Client: The target is ferric uptake regulation protein: MAKNIADSKDTKKRVKEMLEKLKGRDFRITPQRYAVLNILAENKDHPDVDQIYNKVKTQFPTTSIATVYKTVALLKEQGEVLELGFHNCNNRYDGNKPYPHSHVICTKCKKMMDPELSTLDELSSEMSQKTGYKIDSHRLDFFGLCPDCQKKG

My starting binder is: GKISEEEFEAIKAELQAKLQKSSARYLKYEDLIDEEVDEALIQMYIPYYELQSAEPDAEVVKKLQKEFMEKYEKFDKIMNEFEEKANQ

Predicted structure:
Amino acid sequence: MAKNIADSKDTKKRVKEMLEKLKGRDFRITPQRYAVLNILAENKDHPDVDQIYNKVKTQFPTTSIATVYKTVALLKEQGEVLELGFHNCNNRYDGNKPYPHSHVICTKCKKMMDPELSTLDELSSEMSQKTGYKIDSHRLDFFGLCPDCQKKG
Amino acid sequence: GKISEEEFEAIKAELQAKLQKSSARYLKYEDLIDEEVDEALIQMYIPYYELQSAEPDAEVVKKLQKEFMEKYEKFDKIMNEFEEKANQ
């Protein structure tokens, strides 16, 4: 119960941030495009374009997939959604956490999680210390078997 | 205070039906719609989305229901004016 209220406030904040970035662009915010923003802001499943499109169609059956691609592309350009590319998979998108963070992906079922890693700042600092680079971003993903797939052997 | 699960689901279903009806009106004229109508429908979506993820707290639900109904009435007025122009 309390989690739903917190998730709703977090989603609302992210949608507002996305709208502010799109403000003043040659990009009209229609109800269909607003629905795309909400799906990206609230979804922890890291949907691909087809999944976003299918959700939007439940309210707006005439929506084109091009509407979704254009919306996602602009949000990516503005730094408001993170594109997650993996070999042999459609790109997935995270509009809730549009900044670099770690993922763990099950190699069998492709389930993905966003664990919080408290040591990421330390890793970035260590890399900066060792190389002299100013570290602006990173990509750190883990691949393995989820508990359910471990049981199935 | 909590509202009953039955009352909460009934409120969500009522607002969903109103939004679906409003979206259908919108879609009938989608290629002709201007930004004022777009904004009016978006403003209904805002409290609707918040309600779908809200706890069944009586004060929160009542506030969101009121916000939705205010936006629904505003959308209806704006949409009526638009429809009158579009059907001439």

Consultant: Every structure and binding outcome here is computed, not measured.

Client: Imagine mutating the binder's leucine 27 to methionine and isoleucine 42 to aspartate. Leu27 touches the target's Phe60, and Ile42 its Ile29, Pro31 and Tyr34. How would affinity compare?

Consultant: Predicted affinity is far lower, with no reliable pose. A charge in that nonpolar patch is probably costly, though either mutation could contribute.

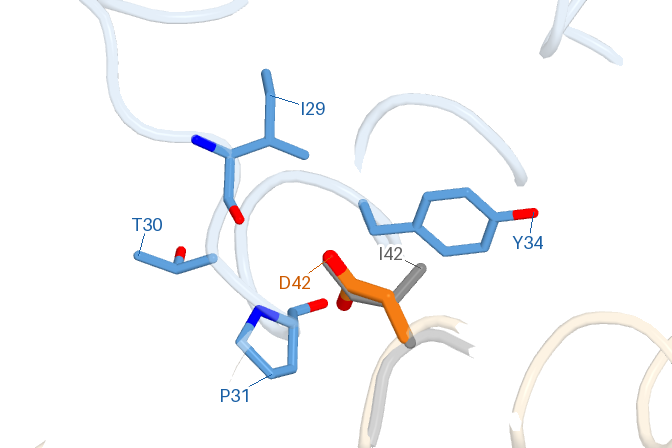
Isoleucine 42 to aspartate, overlaid on the starting pose near Ile29, Thr30, Pro31 and Tyr34, with the old side chain gray, the new orange and target residues blue. Each close-up shows one of several predicted models, with close polar atoms joined by dashes; the discussion ignores those that don't recur across predictions.

Client: Would tyrosine 26 to glutamine with serine 53 to alanine bind better or worse? Tyr26 rests against the target's Pro31, and Ser53 hydrogen-bonds to its Ser8.

Consultant: Far worse, the predictions say, and the binder's placement becomes uncertain. Losing the ring, the hydrogen bond or both could be responsible.

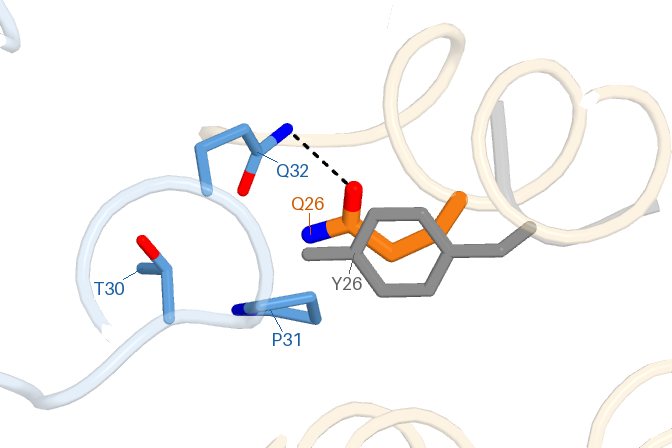
Tyrosine 26 to glutamine, near target Thr30, Pro31 and Gln32.

Client: How does tyrosine 26 to glutamate with isoleucine 46 to valine change affinity? Besides Tyr26's proline contact, Ile46 grazes the target's Tyr34.

Consultant: It probably lowers it sharply, and no convincing complex emerges. Aromatic rings stack well against proline, so I suspect the loss of Tyr26, though it isn't isolated.

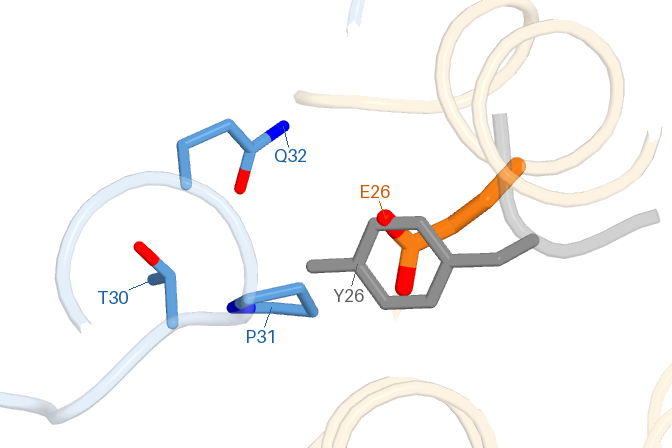
Tyrosine 26 to glutamate, beside target Thr30, Pro31 and Gln32.

Client: Does the binder do better with tyrosine 45 to lysine? That tyrosine, in helix 2, lies against the target's Tyr34 and Phe60.

Consultant: No, it is predicted to bind far worse, without a dependable pose. This aromatic patch probably accommodates a charge poorly.

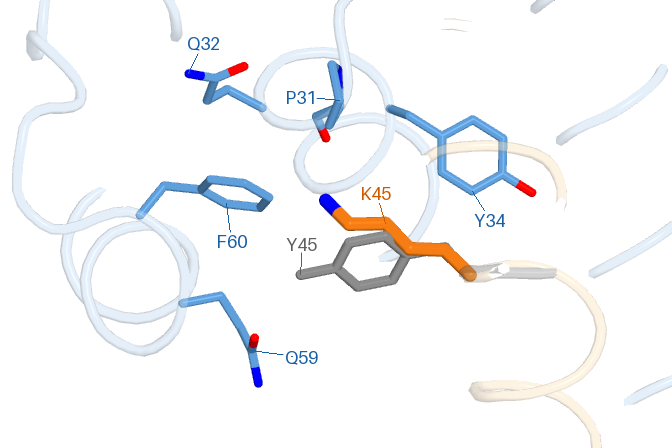
Tyrosine 45 to lysine, overlaid on the starting pose near target Pro31, Gln32, Tyr34, Gln59 and Phe60.

Client: Is glutamate 39 to aspartate with glutamine 52 to lysine a gain in affinity? Both sit in helix 2 without steady target contact.

Consultant: Yes, predicted affinity improves, making this the baseline. Neither new residue makes steady contact either. The binder's Tyr49 gains a hydrogen bond to the target's Gln59, while Tyr45 loses the target's Tyr34 and Glu55 its Ala2. Any benefit seems indirect, and neither mutation can take sole credit.

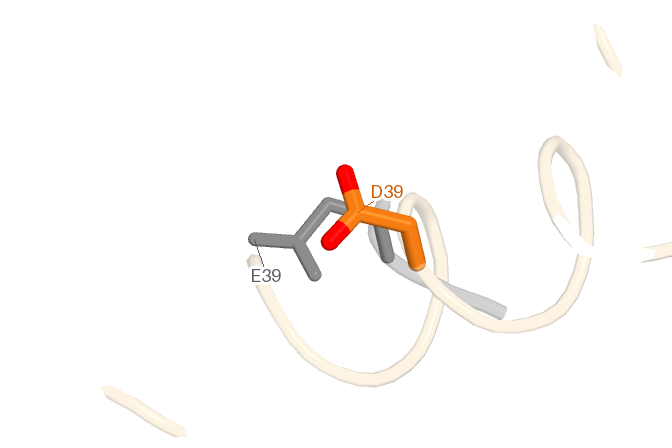
Glutamate 39 to aspartate, with no target residue close enough to draw.

Client: Is the glutamate 30 to lysine variant a poorer binder? This loop glutamate hydrogen-bonds to the target's Gln32 and Thr62.

Consultant: No, it is predicted to be better and becomes the baseline. Lys30 holds no steady contact, so the contacts don't explain the gain, but those hydrogen bonds appear dispensable.

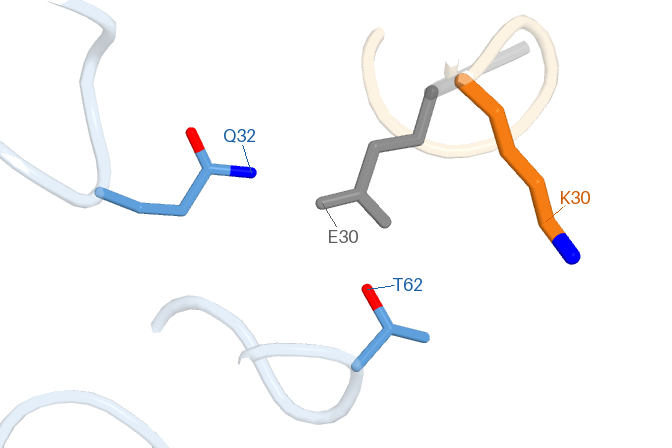
Glutamate 30 to lysine, near target Gln32 and Thr62.

Client: Suppose helix 1 takes glutamine 20 to methionine and leucine 27 to phenylalanine. Gln20 has no steady partner, and Leu27 meets the target's Phe60. How does that compare?

Consultant: Computed affinity is much lower. Met20 reaches the target's Gln59, and Phe27 its Gln32, Phe60 and Thr62. The ring may fit poorly despite the extra contacts, but the mutations can't be separated.

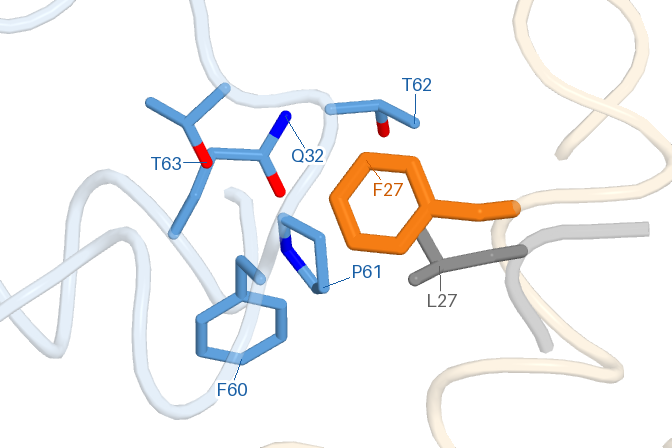
Leucine 27 to phenylalanine, with target Gln32, Phe60, Pro61, Thr62 and Thr63.

Client: Would leucine 41 to phenylalanine with tyrosine 45 to glutamate be better or worse? Leu41 touches the target's Pro31, while Tyr45 now touches its Phe60 and Gln59, hydrogen-bonding to the latter.

Consultant: Far worse in the model, and the pose shifts. Both new residues contact the target's Ser64, with Glu45 hydrogen-bonding to it and to Thr67. Added bulk and charge plausibly unsettle the original nonpolar fit.

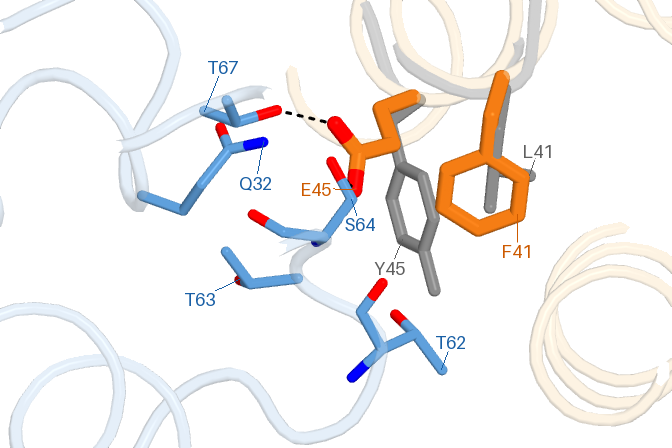
Tyrosine 45 to glutamate and leucine 41 to phenylalanine, with the old binder overlaid on the new pose near target Gln32, Thr62, Thr63, Ser64 and Thr67.

Client: What does glutamate 35 to aspartate do to affinity? Glu35, in helix 2, leans on the target's Arg28.

Consultant: It probably lowers it, although Asp35 forms a salt bridge with Arg28. That exposed bridge may not repay the loss of the longer side chain's packing.

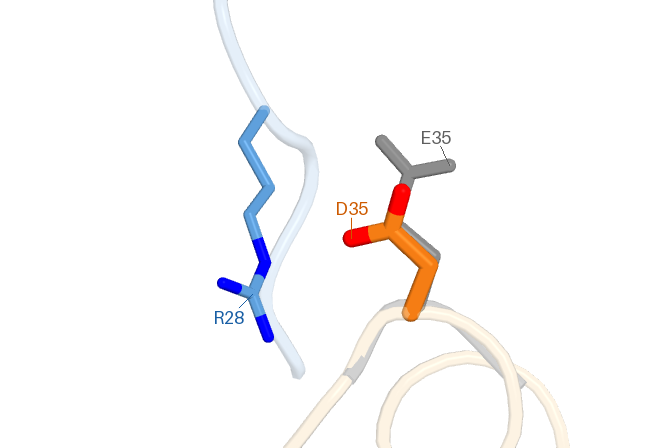
Glutamate 35 to aspartate, beside target Arg28.

Client: Is binding better with glutamate 35 to aspartate plus leucine 41 to threonine? The originals touch the target's Arg28 and Pro31, respectively.

Consultant: No, it is predicted to be about the same, so the baseline stays. Asp35 again bridges to Arg28, and Thr41 keeps Pro31. The binder's Ser23 gains a hydrogen bond to the target's Gln59 backbone, and Glu55 reaches its Asn4. Since Asp35 alone hurts, Thr41 seems to compensate.

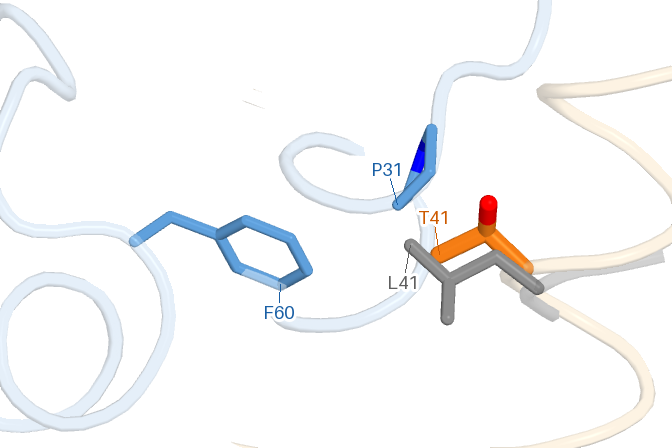
Leucine 41 to threonine, near target Pro31 and Phe60.

Client: Is serine 23 to arginine a gain? This helix 1 serine only brushes the target's Gln59 and Phe60.

Consultant: No, it reduces predicted affinity. Arg23 contacts both and hydrogen-bonds to the Gln59 backbone, and the binder's Ser53 gains a bond to the target's Ser8. However, the binder's Leu27 loses Phe60 and its Tyr45 loses packing against Gln59, suggesting that arginine crowds its neighbors.

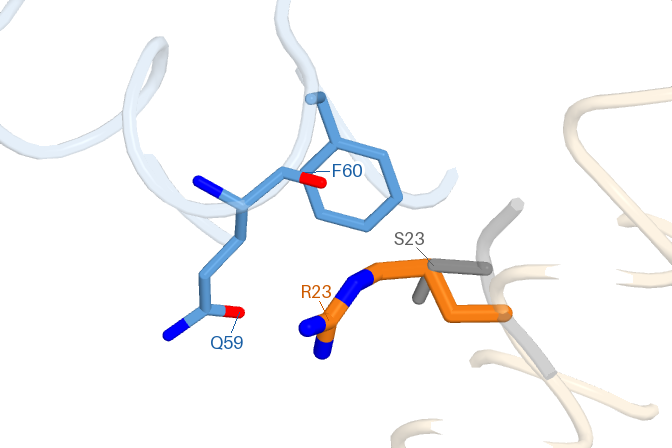
Serine 23 to arginine, with target Gln59 and Phe60.

Client: Is tyrosine 45 to glutamine a poorer binder, given Tyr45's contacts with the target's Gln59 and Phe60?

Consultant: Yes, far poorer by prediction, with no trustworthy pose. Even an uncharged polar group seems unable to replace the ring's nonpolar surface.

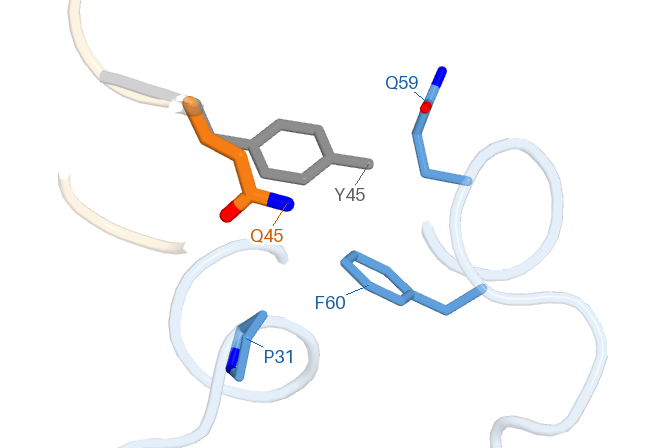
Tyrosine 45 to glutamine, overlaid on the baseline pose near target Pro31, Gln59 and Phe60.

Client: Imagine only leucine 27 to methionine, at that contact with the target's Phe60. Where does affinity land?

Consultant: Lower, in the model. Met27 keeps Phe60 and adds the target's Thr62, but leucine's compact, branched shape may fit better than either methionine or phenylalanine.

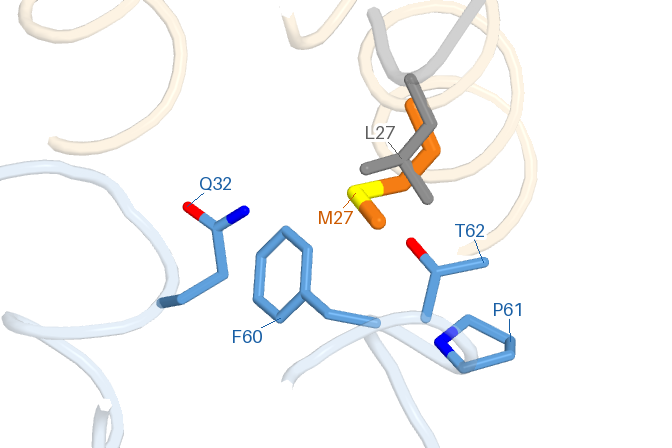
Leucine 27 to methionine, near target Gln32, Phe60, Pro61 and Thr62.

Client: Would tyrosine 26 to glutamate with aspartate 39 to glutamate help or hurt? Tyr26 covers the target's Pro31, and Asp39 has no steady partner.

Consultant: It is expected to hurt badly, leaving the pose unresolved. Position 39 merely regains its starting residue, so suspicion again falls on losing Tyr26.

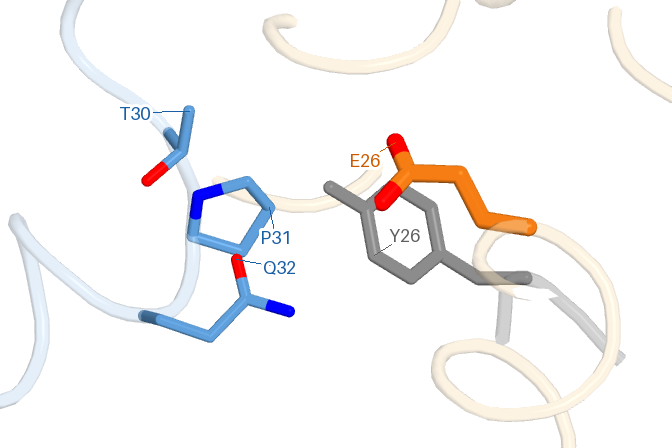
Tyrosine 26 to glutamate, with target Thr30, Pro31 and Gln32.

Client: How does serine 23 to alanine with tyrosine 26 to phenylalanine affect affinity? Ser23 skims the target's Gln59 and Phe60, and Tyr26 meets its Pro31.

Consultant: It probably lowers it greatly, and no clear pose remains. Each mutation removes just a hydroxyl, so one or both may matter, though the baseline's contacts don't show why.

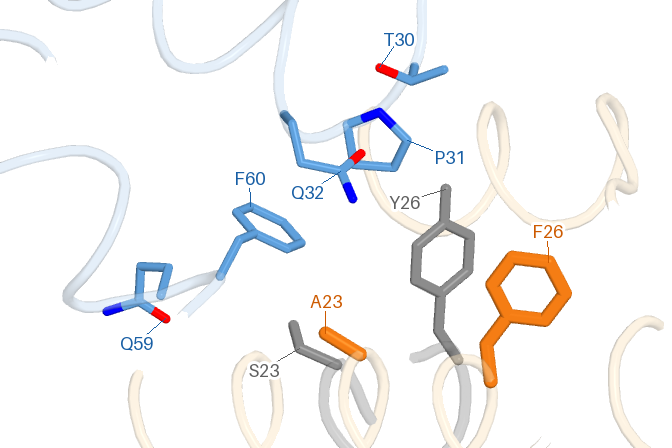
Serine 23 to alanine and tyrosine 26 to phenylalanine, overlaid on the baseline pose near target Thr30, Pro31, Gln32, Gln59 and Phe60.

Client: Is binding better with tyrosine 45 to methionine and asparagine 80 to alanine? Tyr45 engages the target's Gln59 and Phe60, while Asn80, in helix 3, has no steady contact.

Consultant: Yes, predicted binding is better, and this becomes the baseline. Met45 nestles among the target's Pro31, Tyr34, Ala35 and Phe60, while Ala80 makes no steady contact. The binder's Leu19 now touches the target's Gln59 and Ser23 hydrogen-bonds to it, though Glu50 loses packing against the target's Lys12. A flexible nonpolar chain plausibly fills this patch where lysine, glutamate and glutamine don't, but Ala80 may contribute.

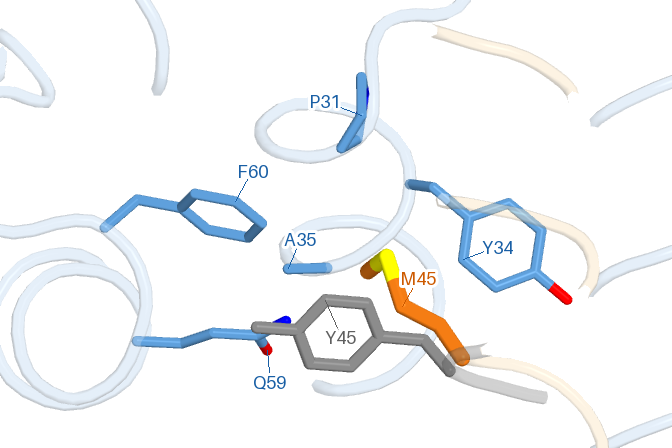
Tyrosine 45 to methionine, among target Pro31, Tyr34, Ala35, Gln59 and Phe60.

Client: Which design is best overall?

Consultant: That last one, carrying Lys30, Asp39, Met45, Lys52 and Ala80. It is predicted to bind far better than the start, with a confidently modelled interface: GKISEEEFEAIKAELQAKLQKSSARYLKYKDLIDEEVDDALIQMMIPYYELKSAEPDAEVVKKLQKEFMEKYEKFDKIMAEFEEKANQ

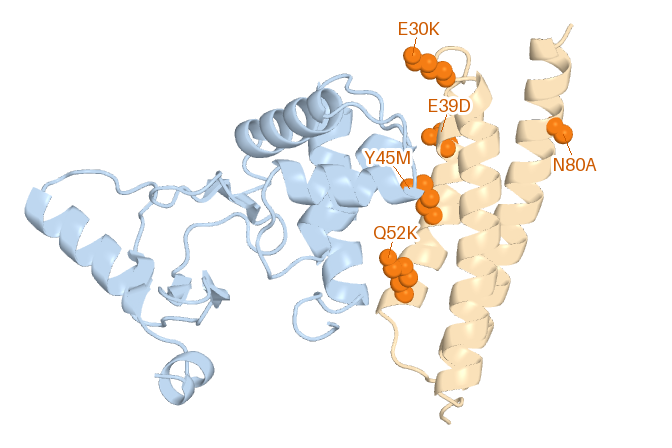
The final complex, target pale blue and binder pale orange, with side chains that differ from the start as orange spheres.

Client: What does this target want from a binder?

Consultant: The predictions favor nonpolar cover over its Pro31, Tyr34 and Phe60. On the binder, that means Tyr26, Leu27, Ile42 and Met45, supported by Ile46, Tyr49 and Leu41, where threonine also seems tolerated.

Around that core, the binder's Asp38 and Glu50 form salt bridges with the target's Arg28 and Lys12. The binder's backbone at 33 and 34 hydrogen-bonds to Arg28, and its Ser23 and Tyr49 to the target's Gln59. Binder position 30 prefers lysine to glutamate.

The predictions disfavor charged or amide side chains at 45, arginine at 23, methionine at 27 and aspartate alone at 35. Replacing Tyr26, putting a ring at 27 or placing a charge at 42 also looks risky, though that evidence comes only from paired mutations.